# Reshaping a nanobody against an Aeromicrobium iron chaperone

The target is an iron chaperone from Aeromicrobium: MTERFETVDEYIASFPSEVQVILEEVRSTIKAAIPGSGETIRYQMPCATLGDRYLIHYAGWKKHVGLYPVPVAGADLEPEIAPLRSDTDTVKLMYDRPVPRELLARIVQFIAAKR

The starting nanobody, numbered sequentially: QVQLQESGGGLVMTGGSLRLSCAVSGRTLSEYDMAWFRQAPGKEREFVSGMMAFGGITYSADSVKDRFTISRDKTKNTVYLQMNSLKPEDTAVYYCAAKDPFIIGDIDDPSDYDYWGQGTQVTVSS

Predicted starting complex, target first:
Amino acid sequence: MTERFETVDEYIASFPSEVQVILEEVRSTIKAAIPGSGETIRYQMPCATLGDRYLIHYAGWKKHVGLYPVPVAGADLEPEIAPLRSDTDTVKLMYDRPVPRELLARIVQFIAAKR
Amino acid sequence: QVQLQESGGGLVMTGGSLRLSCAVSGRTLSEYDMAWFRQAPGKEREFVSGMMAFGGITYSADSVKDRFTISRDKTKNTVYLQMNSLKPEDTAVYYCAAKDPFIIGDIDDPSDYDYWGQGTQVTVSS
């Protein structure tokens, strides 16, 4: 039976404790970067919202957190994102590296400003 | 304007396999959440399998999990549904659908989809 979560708390609690720490760090970074943002579950994963807008989704996988979508950014930001890309609109945050909080904040602020 | 055209339906024996195709024209398929729905006579249209526009992550209904696989070929602008171990209960018209991933909705609710194909009949006989 496919597991369906109603809240981000429930989603994060379903992971090993080490991954929960990482997911909470991603969650808190996004919230701090976008004042007034909310959160929901969409596509069976956490999603940051602003009003009626879906900004960015994130999910825990075996070795990384995936971020969806991360549009191609401008000349100032894209070079910093590029080492973390796994597809044209996806970013992977590997569990064996620190969460790049400053970069993540810039990514979500870029997404919020475009929409 | 995006248009969707299903193909690959037909008659197959229980235990058999079919591959459905959905040709996408007018727009690039990776701009949309794509899904397969099905409708048997007298029943509501139900979710079968879907794929997020972003990251290509897939979802399948519990009833078809492990038997059906959604995939896409970006170079052919086509979405597929590989159906294995078919059962009489899978008999239905199968529809390809697309929706804007930025508009309210989720992968598995047919009321959230704006663009639909004409459907292709799949009939599974004993």

All structures and binding outcomes here come from computation, not from experiment.

## The aspartates of CDR3

Binder D106 and D108 form salt bridges with target R4, and D106 also hydrogen-bonds to the target's Y43 backbone. What do D106R and D108T do together?

Prediction: The mutant is predicted to bind better and becomes the parent, the design that later replacements build on. Neither new residue keeps a steady contact, but binder D33 trades target Y43 for a salt bridge with R42, and binder M52 gains target M45 and H57. This rearrangement may outweigh the lost bridges, though neither replacement can be credited alone.

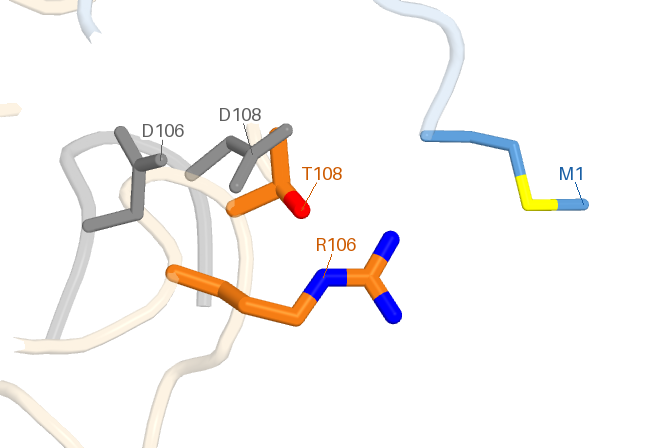
D106R and D108T, with old side chains gray, new ones orange and target M1 blue. Throughout, dashed lines are the polar contacts of just the one model drawn; the text goes by what most predictions agree on, which may be fewer bonds.

## The phenylalanines of CDR2 and CDR3

Binder F54 rests against target H57, Y68 and P69. How does F54W fare?

Prediction: Predicted binding is stronger, and W54 is kept. It touches target Y68, P69 and D89, while binder M52 reaches target Y68 and binder K74 pairs with target D87. The broader ring probably fills this surface better.

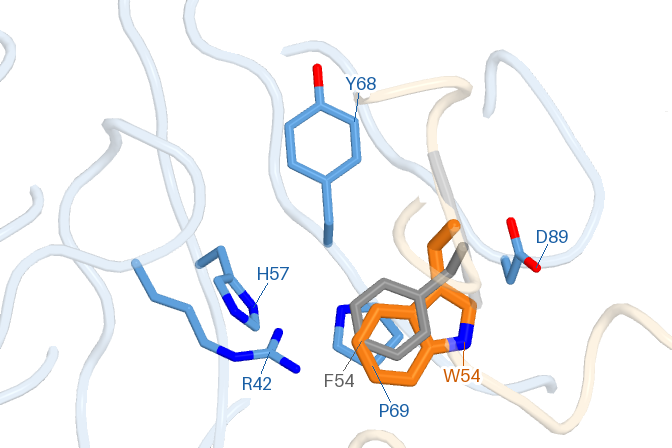
F54W with target H57, Y68, P69 and D89.

Binder F102 touches target P69 and shares a backbone hydrogen bond with target Y54. What follows from F102I?

Prediction: This mutant comes out ahead and is the new parent. I102 keeps the backbone bond and lies against target R53 and R115. A smaller, branched side chain may fit better along the arginines' hydrocarbon stems.

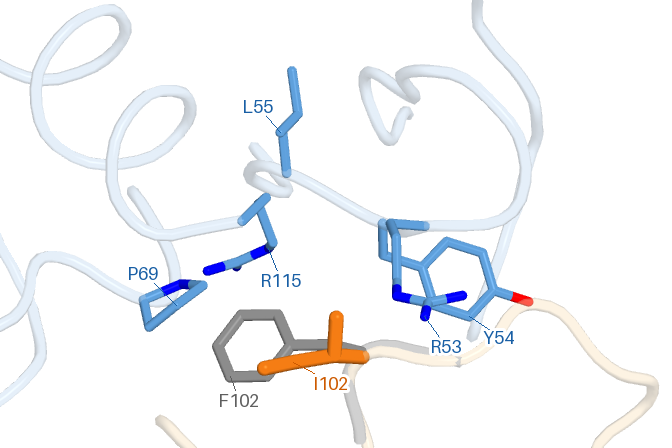
F102I with target R53, Y54, P69 and R115.

## Around target Y43, Y68 and R53

Binder G55 only grazes target Y68, D89 and T90. What happens with G55R?

Prediction: Modelled binding is much weaker, so the parent stays. R55 hydrogen-bonds to target T90, but binder M52 loses target M45, H57 and Y68. Making room for arginine seems to cost more packing than the bond repays.

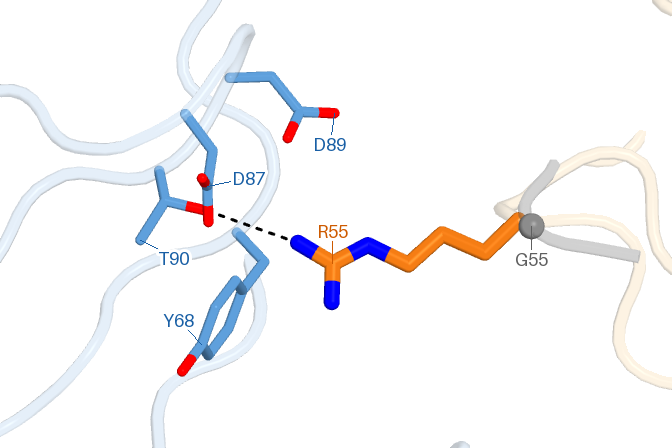
G55R with target Y68, D87, D89 and T90.

Binder M52 nestles among target Y43, M45, H57 and Y68, while binder I103 leans on target R53. What about M52R with I103N?

Prediction: The pair is far less likely to bind, by the model, and is dropped. No reliable pose emerges. Both replacements make a hydrophobic contact polar, so either could be responsible.

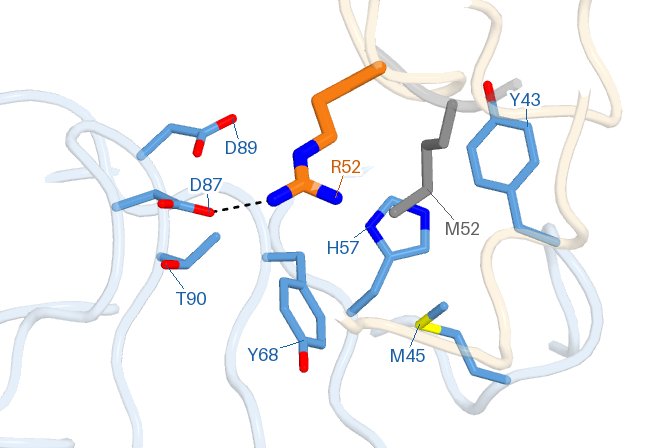
M52R with target Y43, M45, H57 and Y68.

Binder G50, in CDR2, makes only glancing contact with target Y43. How does G50L compare?

Prediction: It falls far behind, and glycine stays. L50 does press against target Y43, but binder M52 loses target M45, H57 and Y68. The added bulk may prop CDR2 away from that patch.

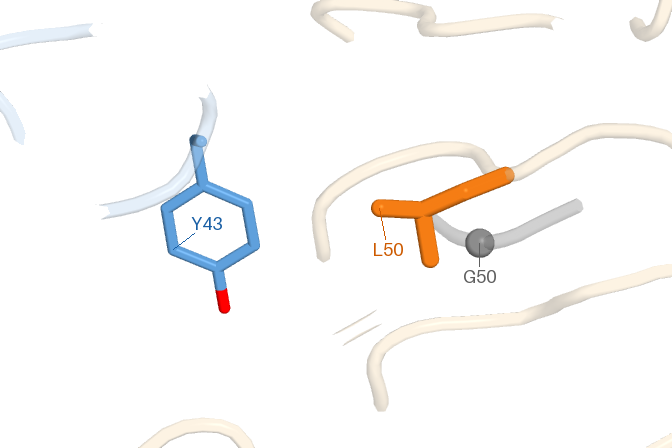
G50L with target Y43.

Binder I103, in CDR3, contacts target R53. What does I103P do?

Prediction: The mutant is predicted to bind far worse and is set aside. The model cannot place it with confidence. Proline restricts the backbone and lacks an amide hydrogen, which could disturb the neighbours' backbone bonds to the target.

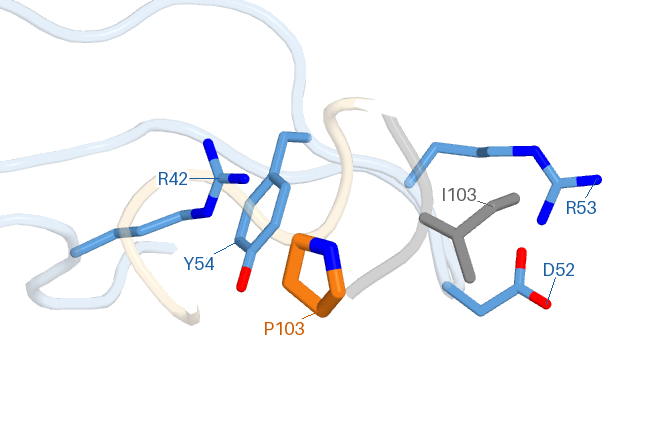
I103P with target R42, D52, R53 and Y54.

## Along target R42 and Y54

Binder D33, in CDR1, forms a salt bridge with target R42. Binder I104 touches target T49, D52, R53 and Y54, bonding backbone to backbone with D52. What comes of D33F plus I104H?

Prediction: Predicted binding is weaker, and neither is kept. The pose shifts, with F33 against target Y43 and the H104 backbone bonded to that same tyrosine. Losing the salt bridge, the isoleucine's packing or both may explain the decline.

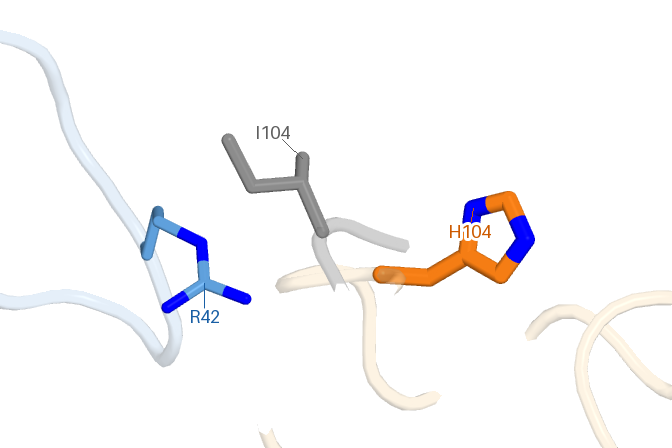
I104H with target R42.

The backbone of binder G105 hydrogen-bonds to target Y54. How does the complex respond to G105E?

Prediction: The replacement is predicted to destabilize it greatly and is discarded. There is no dependable pose to explain why, though the loop may need glycine's small size or flexibility.

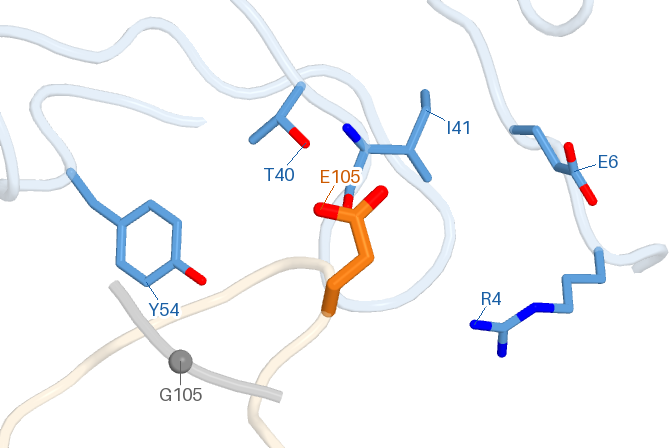
G105E with target R4, E6, T40, I41 and Y54.

Binder P101 accepts a backbone hydrogen bond from target R42. Where does P101V land?

Prediction: It lands far behind the parent, which keeps its proline. V101 merely brushes target R42 and Y54, and binder I57 loses target W61. Proline's rigidity may hold the loop in a useful shape.

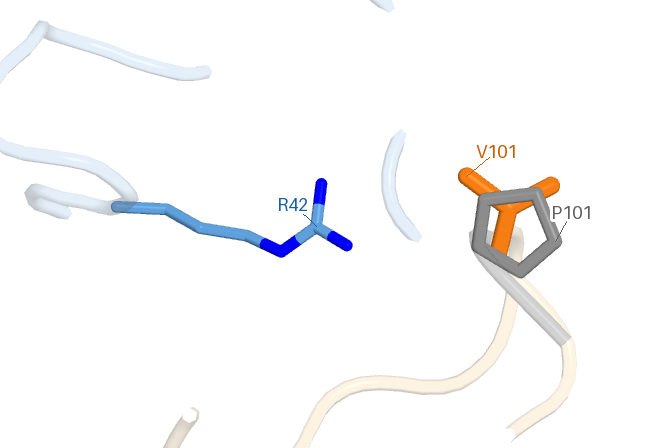
P101V with target R42.

## The loops around target Y43

Binder M52 sits among target Y43, M45, H57 and Y68. What does M52R do alone?

Prediction: Binding is far less likely, by the model, so methionine stays. No trustworthy pose appears even with binder I103 intact. This largely nonpolar patch probably accommodates a buried charge poorly.

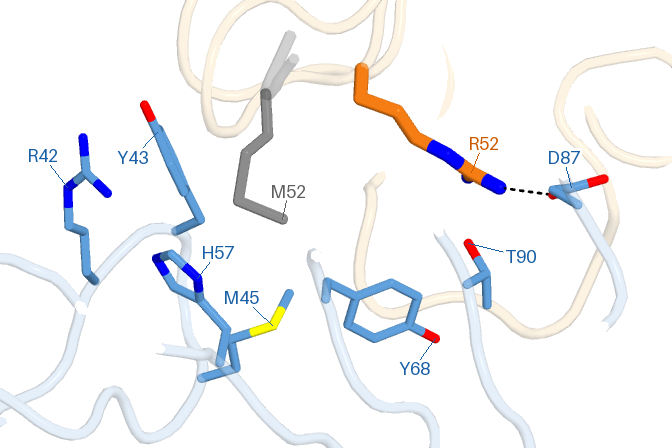
M52R with target R42, Y43, M45, H57 and Y68.

Binder G50 lies just within reach of target Y43. What about G50P?

Prediction: Computed binding is much weaker, and the parent stands. The model settles on no clear pose. Taken with G50L, this suggests little room for a side chain, and proline may also distort the backbone.

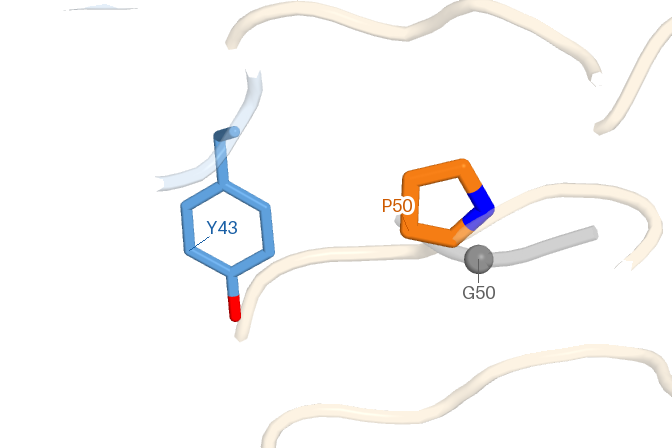
G50P with target Y43.

Binder D33 pairs with target R42, and binder G105 bonds to target Y54. How do D33E and G105F fare?

Prediction: Together they are predicted to bind far worse and are dropped. No convincing pose results. Glutamate preserves the charge, and G105E already suggests a need for glycine, but D33E cannot be cleared without being tried alone.

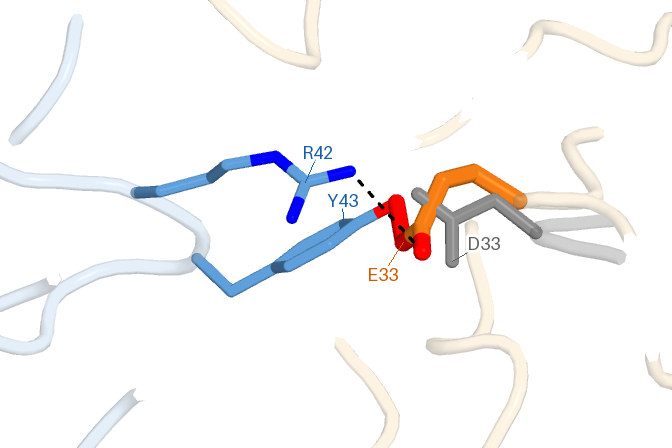
D33E with target R42 and Y43.

Binder Y59 lies against target Y43 and Q44, and binder I103 against target R53. What happens with Y59F and I103N?

Prediction: This mutant comes out far behind and is not kept. F59 retains both contacts, but the pose shifts, the N103 backbone bonds to target R42, and binder D33 loses its salt bridge. Every mutant lacking I103 fares poorly, hinting that isoleucine matters there, although Y59F may contribute.

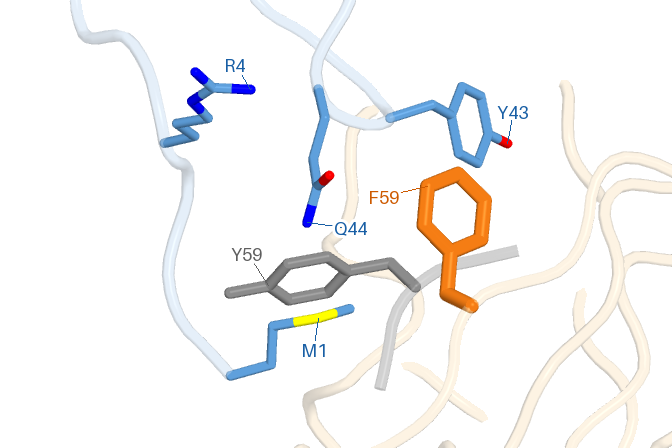
Y59F with target Y43 and Q44.

## Beside target W61

Binder I57 touches target Y43, M45, W61 and Y68. Binder I102 touches target R53 and R115 and bonds to the Y54 backbone. What do I57L and I102L change?

Prediction: Predicted binding is much weaker, so both isoleucines stay. The leucines keep most contacts, but L57 loses target Y43, and binder L102 and I103 both lose target R53. Side-chain branching may matter, though these modest losses hardly explain so large a drop.

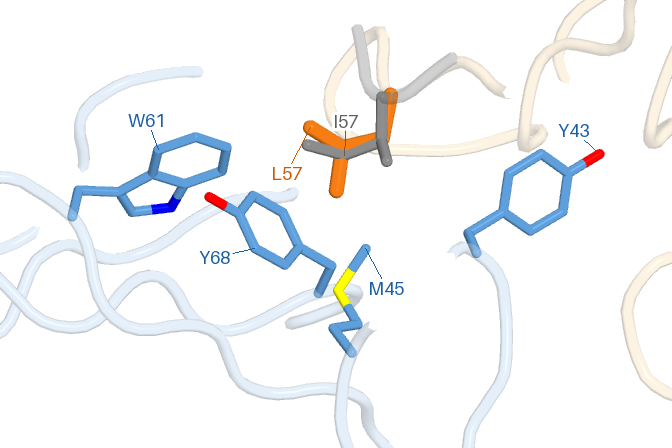
I57L with target Y43, M45, W61 and Y68.

Binder W54 covers target H57, Y68, P69 and D89, and binder I57 covers target Y43, M45, W61 and Y68. What results from W54S with I57S?

Prediction: The pair is predicted to destabilize the complex severely and is rejected. The model finds no reliable arrangement. Two small, polar serines probably leave too little surface to cover this aromatic patch.

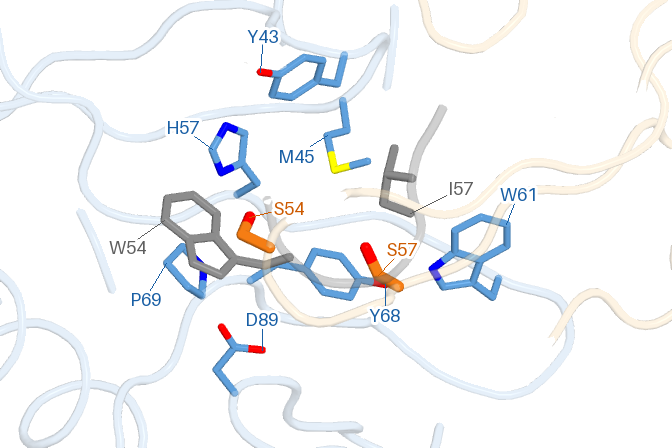
W54S and I57S with target Y43, M45, H57, W61, Y68 and P69.

## The whole interface

The best design carries F54W, F102I, D106R and D108T. It is predicted to bind far better than the start, with a confidently modelled interface.

Its sequence is: QVQLQESGGGLVMTGGSLRLSCAVSGRTLSEYDMAWFRQAPGKEREFVSGMMAWGGITYSADSVKDRFTISRDKTKNTVYLQMNSLKPEDTAVYYCAAKDPIIIGRITDPSDYDYWGQGTQVTVSS

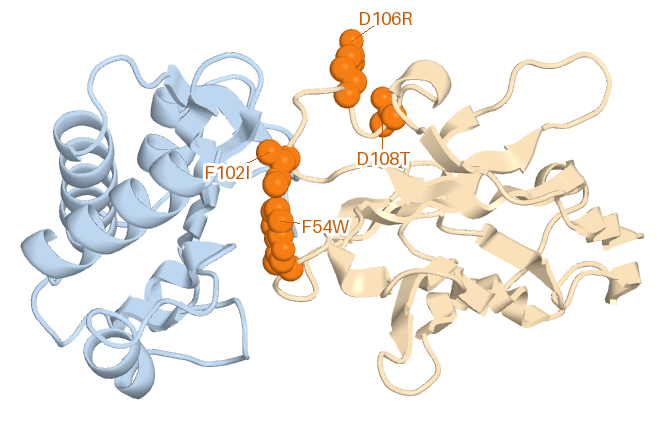
The final complex, with the target pale blue, the binder pale orange and side chains that differ from the start as orange spheres.

The predictions favor a hydrophobic CDR2, with binder M52, W54, I57 and Y59 spread over the target surface around Y43, M45, H57, W61 and Y68. In CDR3, they favor proline at 101, isoleucines at 102 to 104 and glycine at 105. This stretch lies against target R53 and uses its backbone to hydrogen-bond with target R42, D52 and Y54. Salt bridges from binder D33 to target R42 and from binder K74 to target D87 accompany the packing, whereas those to target R4 appear dispensable. Binder positions 33, 57, 59 and 104 change only in paired replacements, so their individual preferences are less certain.

By the model, a designer should avoid replacing binder glycines 50, 55 and 105, putting arginine at 52, removing proline from 101 or adding it at 103, and trading hydrophobic contacts for polar side chains.